How does a binder grip a surface where small hydrophobic groups lie among polar side chains and stretches of backbone? That is the problem posed by this site on a bacterial acylphosphatase, which is built mainly from strands, with a little helix and loop alongside. The binder is a nanobody, and residues are numbered sequentially along each chain, not by an antibody scheme. All structures here are computer models, and every effect on binding is predicted from them, not measured.

The target sequence is: MHIARYFLISGRVQGVGYRYFAMRAANHYQLSGYVRNLISGQVEIIVEGQREAIEGFKKELAAGPYHAQVVQLEEKVLEISGRYQGFRIDY

The starting nanobody is: QVQLVESGGGLVQAGGSLRLSCTASGRTFSIQIMAWFRQAPGKEREFLATVRWSDGSTYYMDSVKGRFTISRDKGKNTVYLQMDSLKPEDTAVYYCTAKDKSGKVVGYWGQGTQVTVSS

Predicted structure:
């Protein structure tokens, strides 16, 4: 089933390679969307793809790269937009 | 099952100090990370600081860096937040969280402790 999700990541998650980590994980699971740093210090992610792939991706996000400290991952259901071609880092 | 109990909140004048504690307990609980958040009335919950349990390394958001200190006591499964130079803007309910070594996505939340800073 093709679905869309919004993730908001809190903790030590900026300046630790998190956006590249997220992009590599999204590509592995063949997900589309984006990742970006927020001024709040959080990381924002939107993904569209298969439900099972997004569940695997979410586990990767919760672990994060070696130097990250992921304290909280919030998830919201979105309607599928179909607007994303691949997954990118949005600056 | 994990339980978190925050304590140490109260009323303090601006410029004062408070030390918050949060004790984690549970039958099969191994702490990976503990952290402090706060939520002021009408605002979103704000991440403040975190400590890695294994090596004690700390990280602070800019809003509290230099005024707040997070520390842990592994023997007591307790995280502390020493809050110095308190300002009225620090008025909030303070929450601790824990993430265990199983890698669970969402940490455990305490009930919170109220900190009120009067001008």
């Amino acid at each position: 089933m093709h679905i869309a999700r919004y993730f908001l990541i809190s903790g030590r998650v900026q300046g630790v390679g998190y956006r590249y980590f997220a992009m590599r994980a999204a590509n592995h699971y063949q997900l589309s969307g984006y990742v970006r740093n927020l001024i709040s210090g959080q990381v924002e992610i939107i993904v569209e793809g298969q439900r099972e792939a997004i569940e695997g991706f979410k586990k990767e996000l919760a672990a994060g790269p070696y130097h990250a400290q992921v304290v909280q991952l919030e998830e919201k259901v979105l309607e599928i937009s179909g607007r994303y071609q691949g997954f990118r880092i949005d600056y | 099952q994990v339980q978190l109990v925050e304590s140490g909140g109260g009323l303090v004048q601006a410029g004062g100090s408070l030390r918050l504690s949060c004790t984690a307990s549970g039958r099969t609980f191994s702490i990976q990370i503990m952290a402090w958040f706060r939520q002021a009335p009408g605002k979103e919950r704000e991440f403040l600081a975190t400590v890695r349990w294994s090596d004690g390394s700390t990280y602070y958001m800019d809003s509290v860096k230099g005024r707040f200190t997070i520390s842990r006591d592994k023997g007591k499964n307790t995280v502390y937040l020493q809050m110095d130079s308190l300002k009225p803007e620090d008025t909030a309910v303070y929450y601790c969280t824990a993430k265990d070594k199983s890698g669970k996505v969402v940490g455990y939340w305490g009930q919170g402790t109220q900190v009120t800073v009067s001008s």

At the outset, the nanobody's CDR loops and framework both meet the target, around its Ser10 to Arg12, Ala62, and Gln69 to Leu73. Each candidate is made from the best design so far and compared with it. Replacements are always in the binder.

What happens with alanine in place of Ile33, in CDR1? Predicted affinity falls. Ile33 rests against the target's Gln69, whereas the alanine candidate has no reliably modelled binding position. A lone methyl group probably leaves too little bulk at this spot, so isoleucine stays.

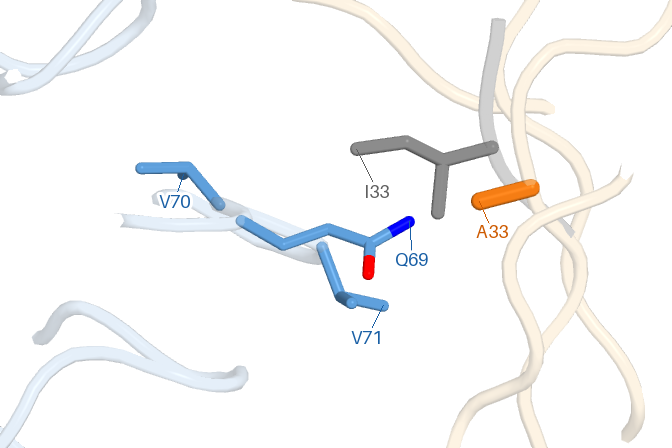
Alanine in place of Ile33 near the target's Gln69, Val70 and Val71, with the old side chain gray, the new one orange and target residues blue. The close-ups each come from a single predicted structure, whose polar contacts are dashed; the text counts only contacts that most of the models share.

How does tyrosine in place of Phe29, also in CDR1, fare? Predicted affinity falls sharply. Phe29 makes no lasting contact with the target, yet with tyrosine the complex cannot be modelled with confidence. The contacts do not explain this, though the added hydroxyl might disturb the loop's own packing.

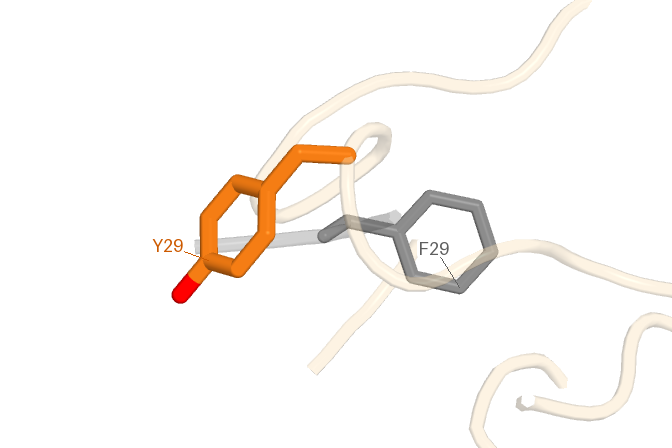
Tyrosine in place of Phe29, overlaid on the earlier pose, with no target residue near enough to draw.

What does arginine in place of Thr50 do in CDR2? It brings a steep fall in predicted affinity. The compact threonine sits against the target's Gln69, and no dependable pose emerges with arginine. A long cationic chain may be hard to fit here, particularly with the target's Arg12 nearby.

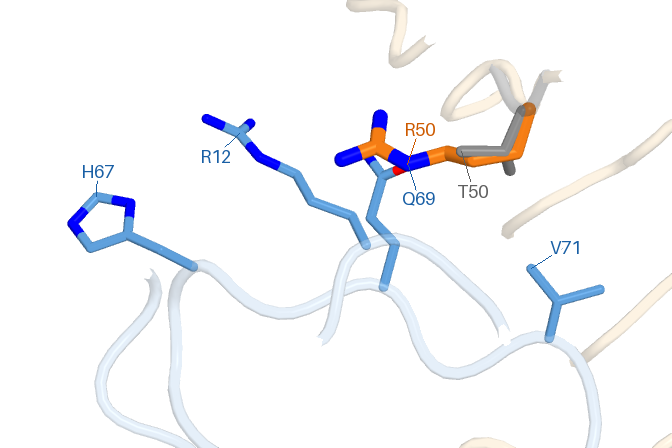
Arginine in place of Thr50, overlaid on the earlier pose beside the target's Arg12, His67, Gln69 and Val71.

What about aspartate in place of Tyr59, further along CDR2? Predicted affinity falls a long way. Tyr59 lies against the target's Arg12, so an acid might seem a natural partner, but the candidate has no convincing docked arrangement. The arginine is probably better served by a broad ring than by a short carboxylate.

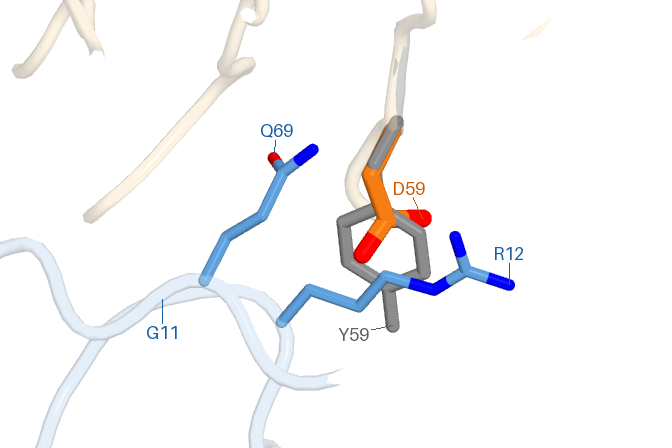
Aspartate in place of Tyr59, overlaid on the earlier pose near the target's Gly11, Arg12 and Gln69.

What follows from phenylalanine in place of Val105, in CDR3? Predicted affinity rises. Valine reaches the target's Ala62 and Leu73, and the ring keeps both while adding Val70, Val71 and Gln72. The binder's Phe47 and Thr50 also come to rest on Val71. The larger nonpolar surface seems to fill the space between helix and strand more fully, and this becomes the best design so far.

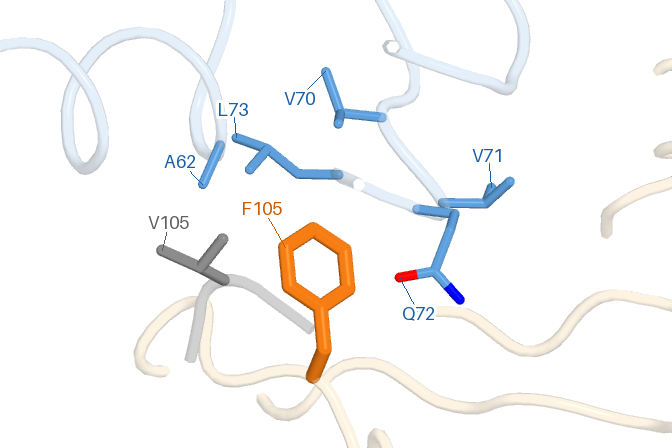
Phenylalanine in place of Val105 at the target's Ala62 and Val70 to Leu73, with the old binder overlaid on the new pose.

What if serine in place of Arg52 and arginine in place of Tyr59, both in CDR2, come with histidine in place of Phe105? Predicted affinity falls heavily, and the binder's placement becomes uncertain. Arg52 only grazes the target's Gln69, but Tyr59 covers Arg12 and Phe105 spans Ala62 and Val70 to Leu73. Like charges at Arg12 or a more polar ring at 105 could each hurt, and this candidate cannot separate them.

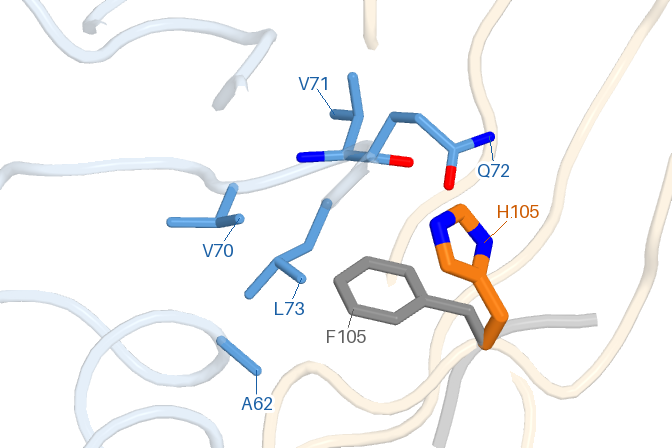
Histidine in place of Phe105, overlaid on the earlier pose at the target's Ala62 and Val70 to Leu73.

How does the design respond to phenylalanine in place of Gly107, in CDR3? Its predicted affinity rises. Glycine has no steady partner, while the new ring meets the target's Ala62, Val70, Val71 and Gln72, taking over the last three from Phe105. In CDR2, Arg52 now leans on Gln69 and hydrogen-bonds to the backbone of the target's Ala68, and Ser57 hydrogen-bonds to Gln69. The gain may owe something to this wider rearrangement, and Phe107 is carried forward.

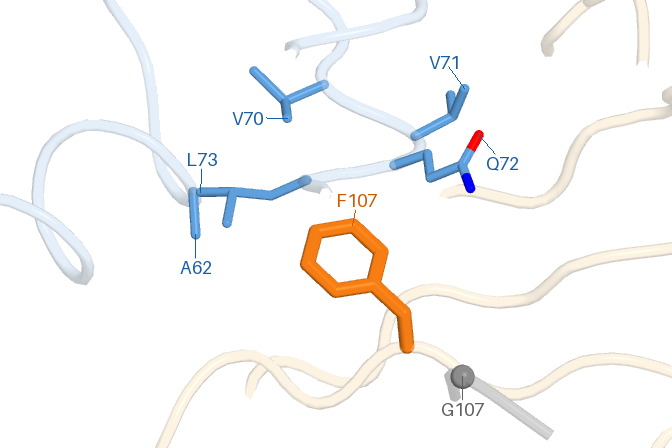
Phenylalanine in place of Gly107 at the target's Ala62 and Val70 to Leu73, with the old binder overlaid on the new pose.

Where does isoleucine in place of Phe107 lead? To a fall in predicted affinity. The ring's spread across the target's Ala62 and Val70 to Gln72 shrinks to a glancing touch on Val71. Phe105 picks up Leu73, but that apparently does not make up for the uncovered strand, so Phe107 is kept.

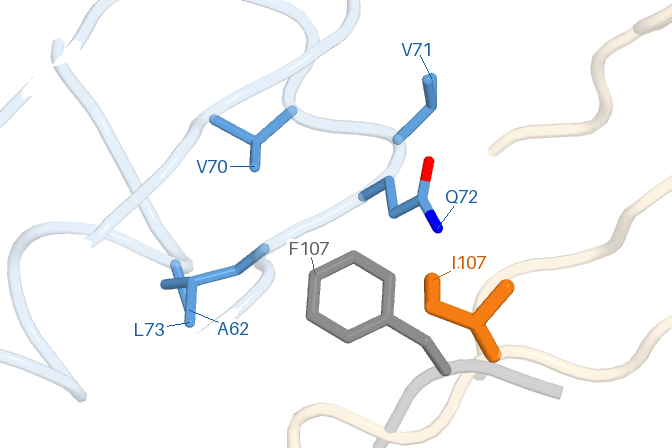
Isoleucine in place of Phe107 beside the target's Ala62 and Val70 to Leu73.

What is the effect of tryptophan in place of Tyr59? Predicted affinity is essentially unchanged. Both side chains lie against the target's Arg12, which suggests that either aromatic face serves and that extra ring area adds little. Tyrosine remains.

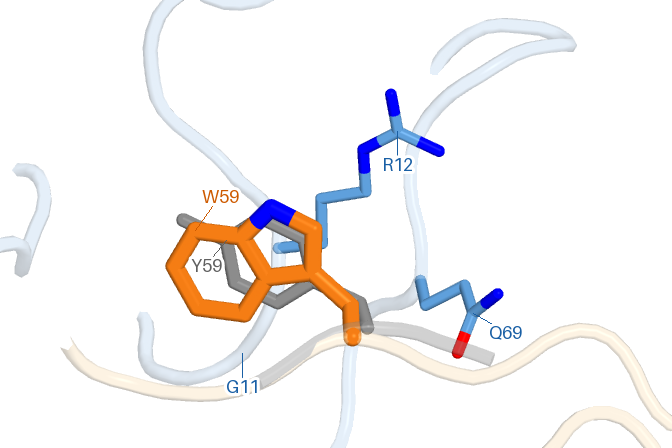
Tryptophan in place of Tyr59 near the target's Gly11, Arg12 and Gln69.

And valine in place of Thr97, at the base of CDR3? Predicted affinity holds about level. The two similarly shaped residues each just brush the target's Val71, although the binder's Thr50 loses its contact with that valine. Trading a hydroxyl for a methyl seems to matter little at so light a contact, and the replacement is not adopted.

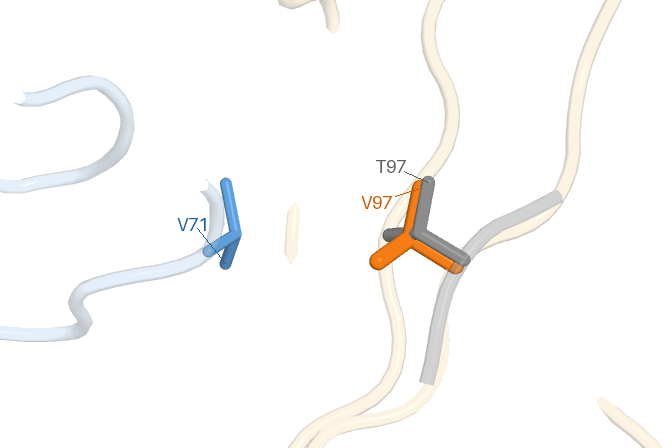
Valine in place of Thr97 next to the target's Val71.

What comes of leucine in place of Phe105? There is little change in predicted affinity. In this design Phe105 rests on the target's Ala63, and leucine settles close by on Lys59 and Ala62. With Phe107 covering the strand, position 105 may be less demanding. The phenylalanine stays.

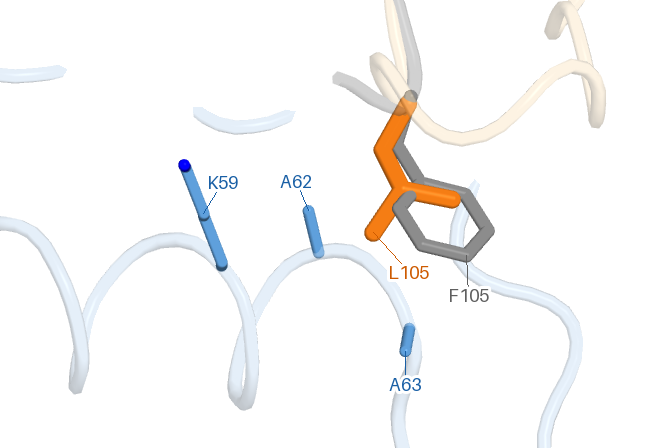
Leucine in place of Phe105 by the target's Lys59, Ala62 and Ala63.

How do arginine in place of Thr50, phenylalanine in place of Tyr59 and tyrosine in place of Phe107 work together? Predicted affinity falls steeply. The original residues meet the target's Gln69 and Val71, its Arg12, and its Ala62 and Val70 to Gln72, respectively, but the candidate gives no trustworthy pose. Arg50 is a likely suspect because it is also damaging alone, though the other replacements may contribute.

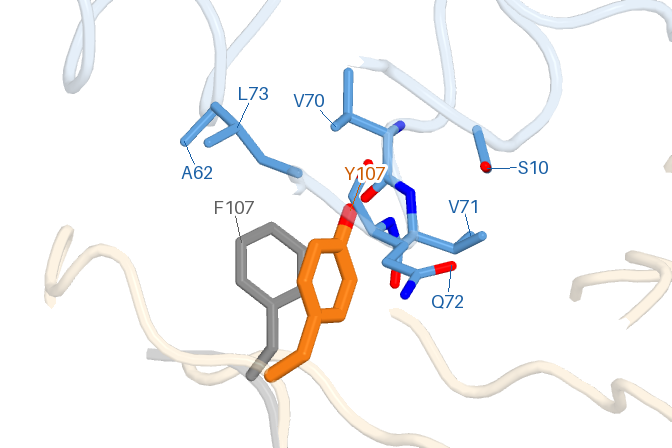
Tyrosine in place of Phe107, overlaid on the earlier pose near the target's Ser10, Ala62 and Val70 to Leu73.

What results from leucine in place of Ile33, phenylalanine in place of Tyr59 and asparagine in place of Phe107? Predicted affinity rises. Position 33 shifts from the target's Gln69 to Val71, a natural nonpolar partner, and Phe59 keeps a ring on Arg12. Asn107 only skims Val71 and Gln72, while Phe105 regains Val70, Val71 and Gln72. Arg52 and Ser57 lose their hydrogen bonds, and Arg52 loosens its hold on Gln69. Better hydrophobic fit may outweigh those losses, but no single replacement can be credited. All three enter the best design so far.

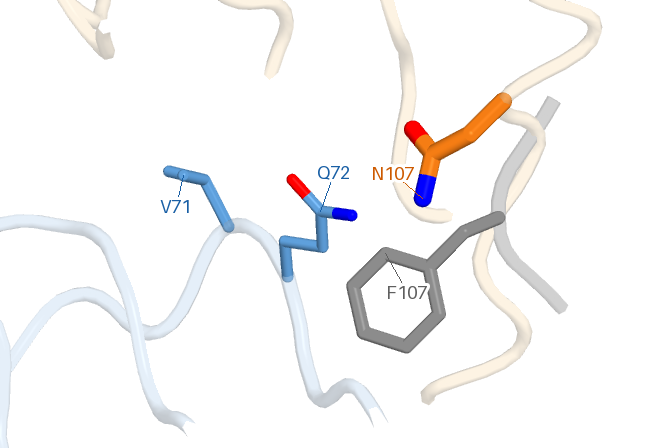
Asparagine in place of Phe107 near the target's Val71 and Gln72, with the old binder overlaid on the new pose.

What changes with histidine in place of Asn107? Predicted affinity stays much the same. Asparagine's faint touch on the target's Val71 and Gln72 gives way to no steady contact at all. Position 107 seems to contribute little directly in this arrangement, and asparagine is retained.

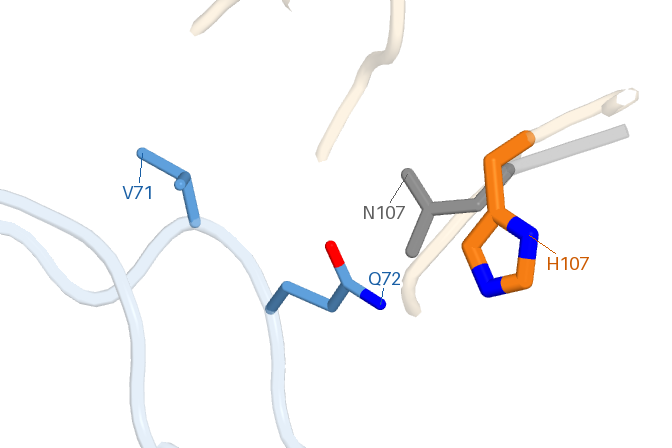
Histidine in place of Asn107 near the target's Val71 and Gln72.

How about threonine in place of Arg52? Predicted affinity hardly moves. Each residue only grazes the target's Gln69, so arginine's length and charge appear dispensable in this design. With nothing gained, Arg52 is left as it is.

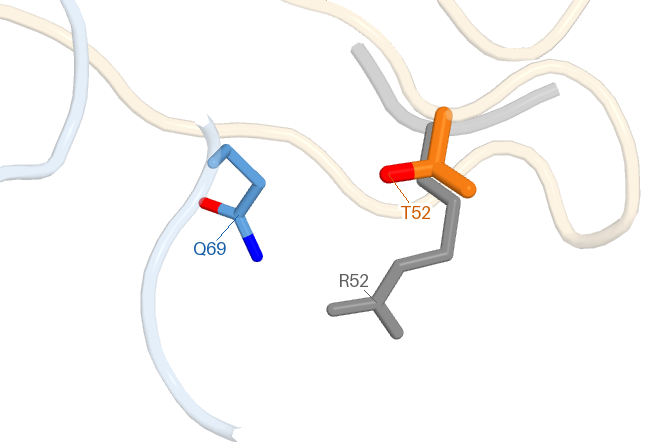
Threonine in place of Arg52 beside the target's Gln69.

What does tyrosine in place of Phe105 bring? Predicted affinity falls. Phenylalanine spans the target's Ala62 and Val70 to Leu73, whereas tyrosine lies against Lys58 and Ala62 and leaves the strand. The hydroxyl may be awkward to bury there. Asn107 gains a hydrogen bond to the backbone of the target's Val71, but the candidate is still set aside.

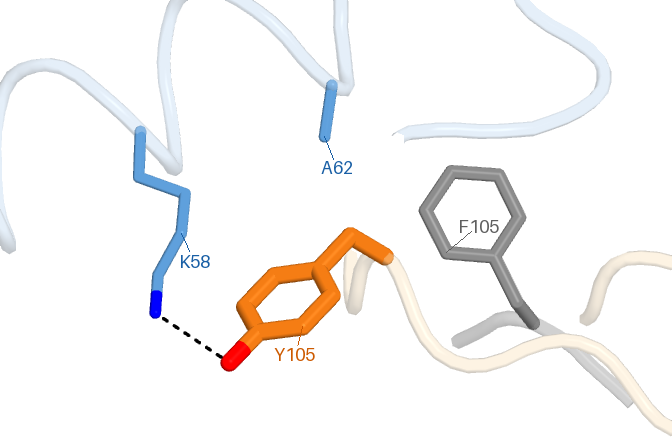
Tyrosine in place of Phe105 by the target's Lys58 and Ala62, with the old binder overlaid on the new pose.

What happens when proline in place of Thr50, glutamine in place of Phe105 and lysine in place of Asn107 are combined? Predicted affinity falls markedly, and no credible complex is found. Thr50 rests on the target's Gln69 and Val71, Phe105 covers Ala62 and Val70 to Leu73, and Asn107 makes only slight contact. Proline could distort the binder's backbone, and the polar chains may suit the hydrophobic patch poorly, but the blame cannot be divided.

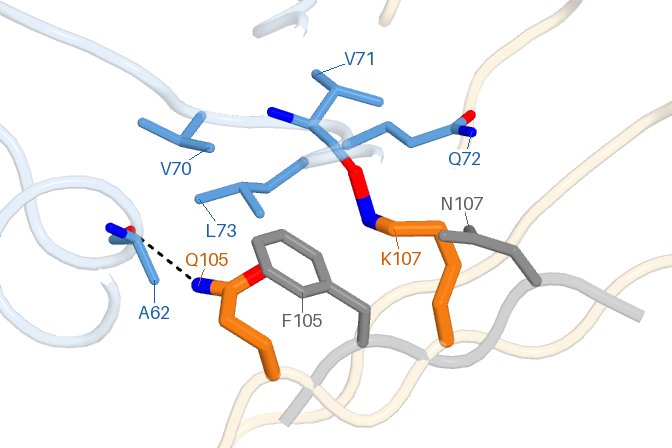
Glutamine in place of Phe105 and lysine in place of Asn107 at the target's Ala62 and Val70 to Leu73.

How does lysine in place of Ala35, in CDR1, turn out? The fall in predicted affinity is large. Alanine's methyl group sits directly against the target's Val71, and with lysine the binder has no well-defined position. This spot probably has neither room for a long chain nor a partner for its charge.

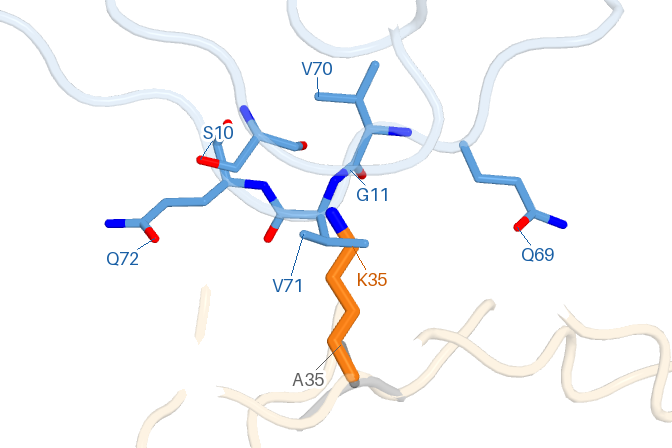
Lysine in place of Ala35, overlaid on the earlier pose near the target's Ser10, Gly11 and Gln69 to Gln72.

What does tryptophan in place of Phe105 do? Predicted affinity falls sharply. Tryptophan still lies on the target's Val70, Val71 and Gln72, and even hydrogen-bonds to the Val71 backbone, but it gives up Ala62 and Leu73. The larger ring may be unable to seat between helix and strand, although the contacts only partly explain so large a loss.

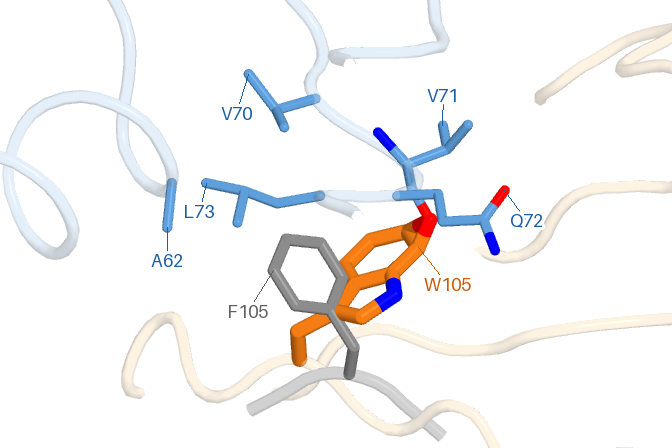
Tryptophan in place of Phe105 at the target's Ala62 and Val70 to Leu73.

The best design overall therefore has leucine in place of Ile33, phenylalanine in place of Tyr59 and of Val105, and asparagine in place of Gly107. Its predicted affinity is far above that of the starting nanobody, and its interface is modelled with confidence.

Its sequence is: QVQLVESGGGLVQAGGSLRLSCTASGRTFSIQLMAWFRQAPGKEREFLATVRWSDGSTFYMDSVKGRFTISRDKGKNTVYLQMDSLKPEDTAVYYCTAKDKSGKFVNYWGQGTQVTVSS

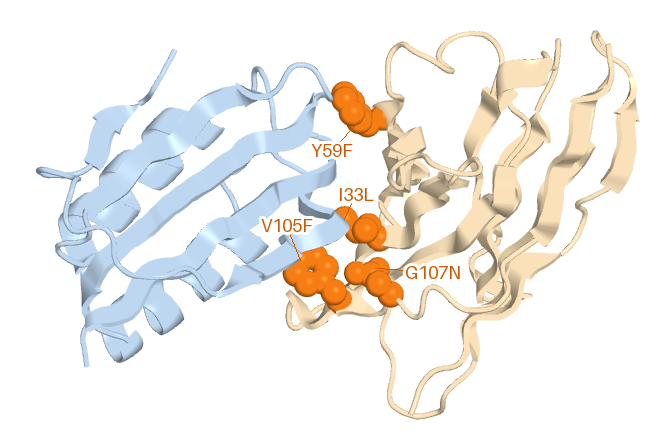
The whole final complex, with the target pale blue, the binder pale orange and side chains that differ from the start as orange spheres.

For this target, the predictions favor close, largely nonpolar packing around its Val71, supplied by the binder's Leu33, Ala35, Phe37, Phe47, Thr50 and Phe105. They favor an aliphatic side chain larger than alanine at 33, small uncharged residues at 35 and 50, and an aromatic ring at 59 to cover the target's Arg12. At 105 they favor phenylalanine, which bridges the target's Ala62 and the strand from Val70 to Leu73. Leucine matches it when Phe107 covers that strand, while positions 52 and 107 allow some variation in the final arrangement.

Other contacts go untested but persist. In the framework, Phe37 meets the target's Ser10, Phe47 its Gly11 and Trp109 its Gln72, while Lys99 of CDR3 hydrogen-bonds to the backbone of the target's Ala62 and Val70. The predictions argue against long charged chains at 35 or 50, aspartate at 59, tyrosine or tryptophan at 105, and tyrosine at 29, even though that position lies off the interface. Throughout, they tend to reward a snug fit more than sheer size or an extra hydrogen bond.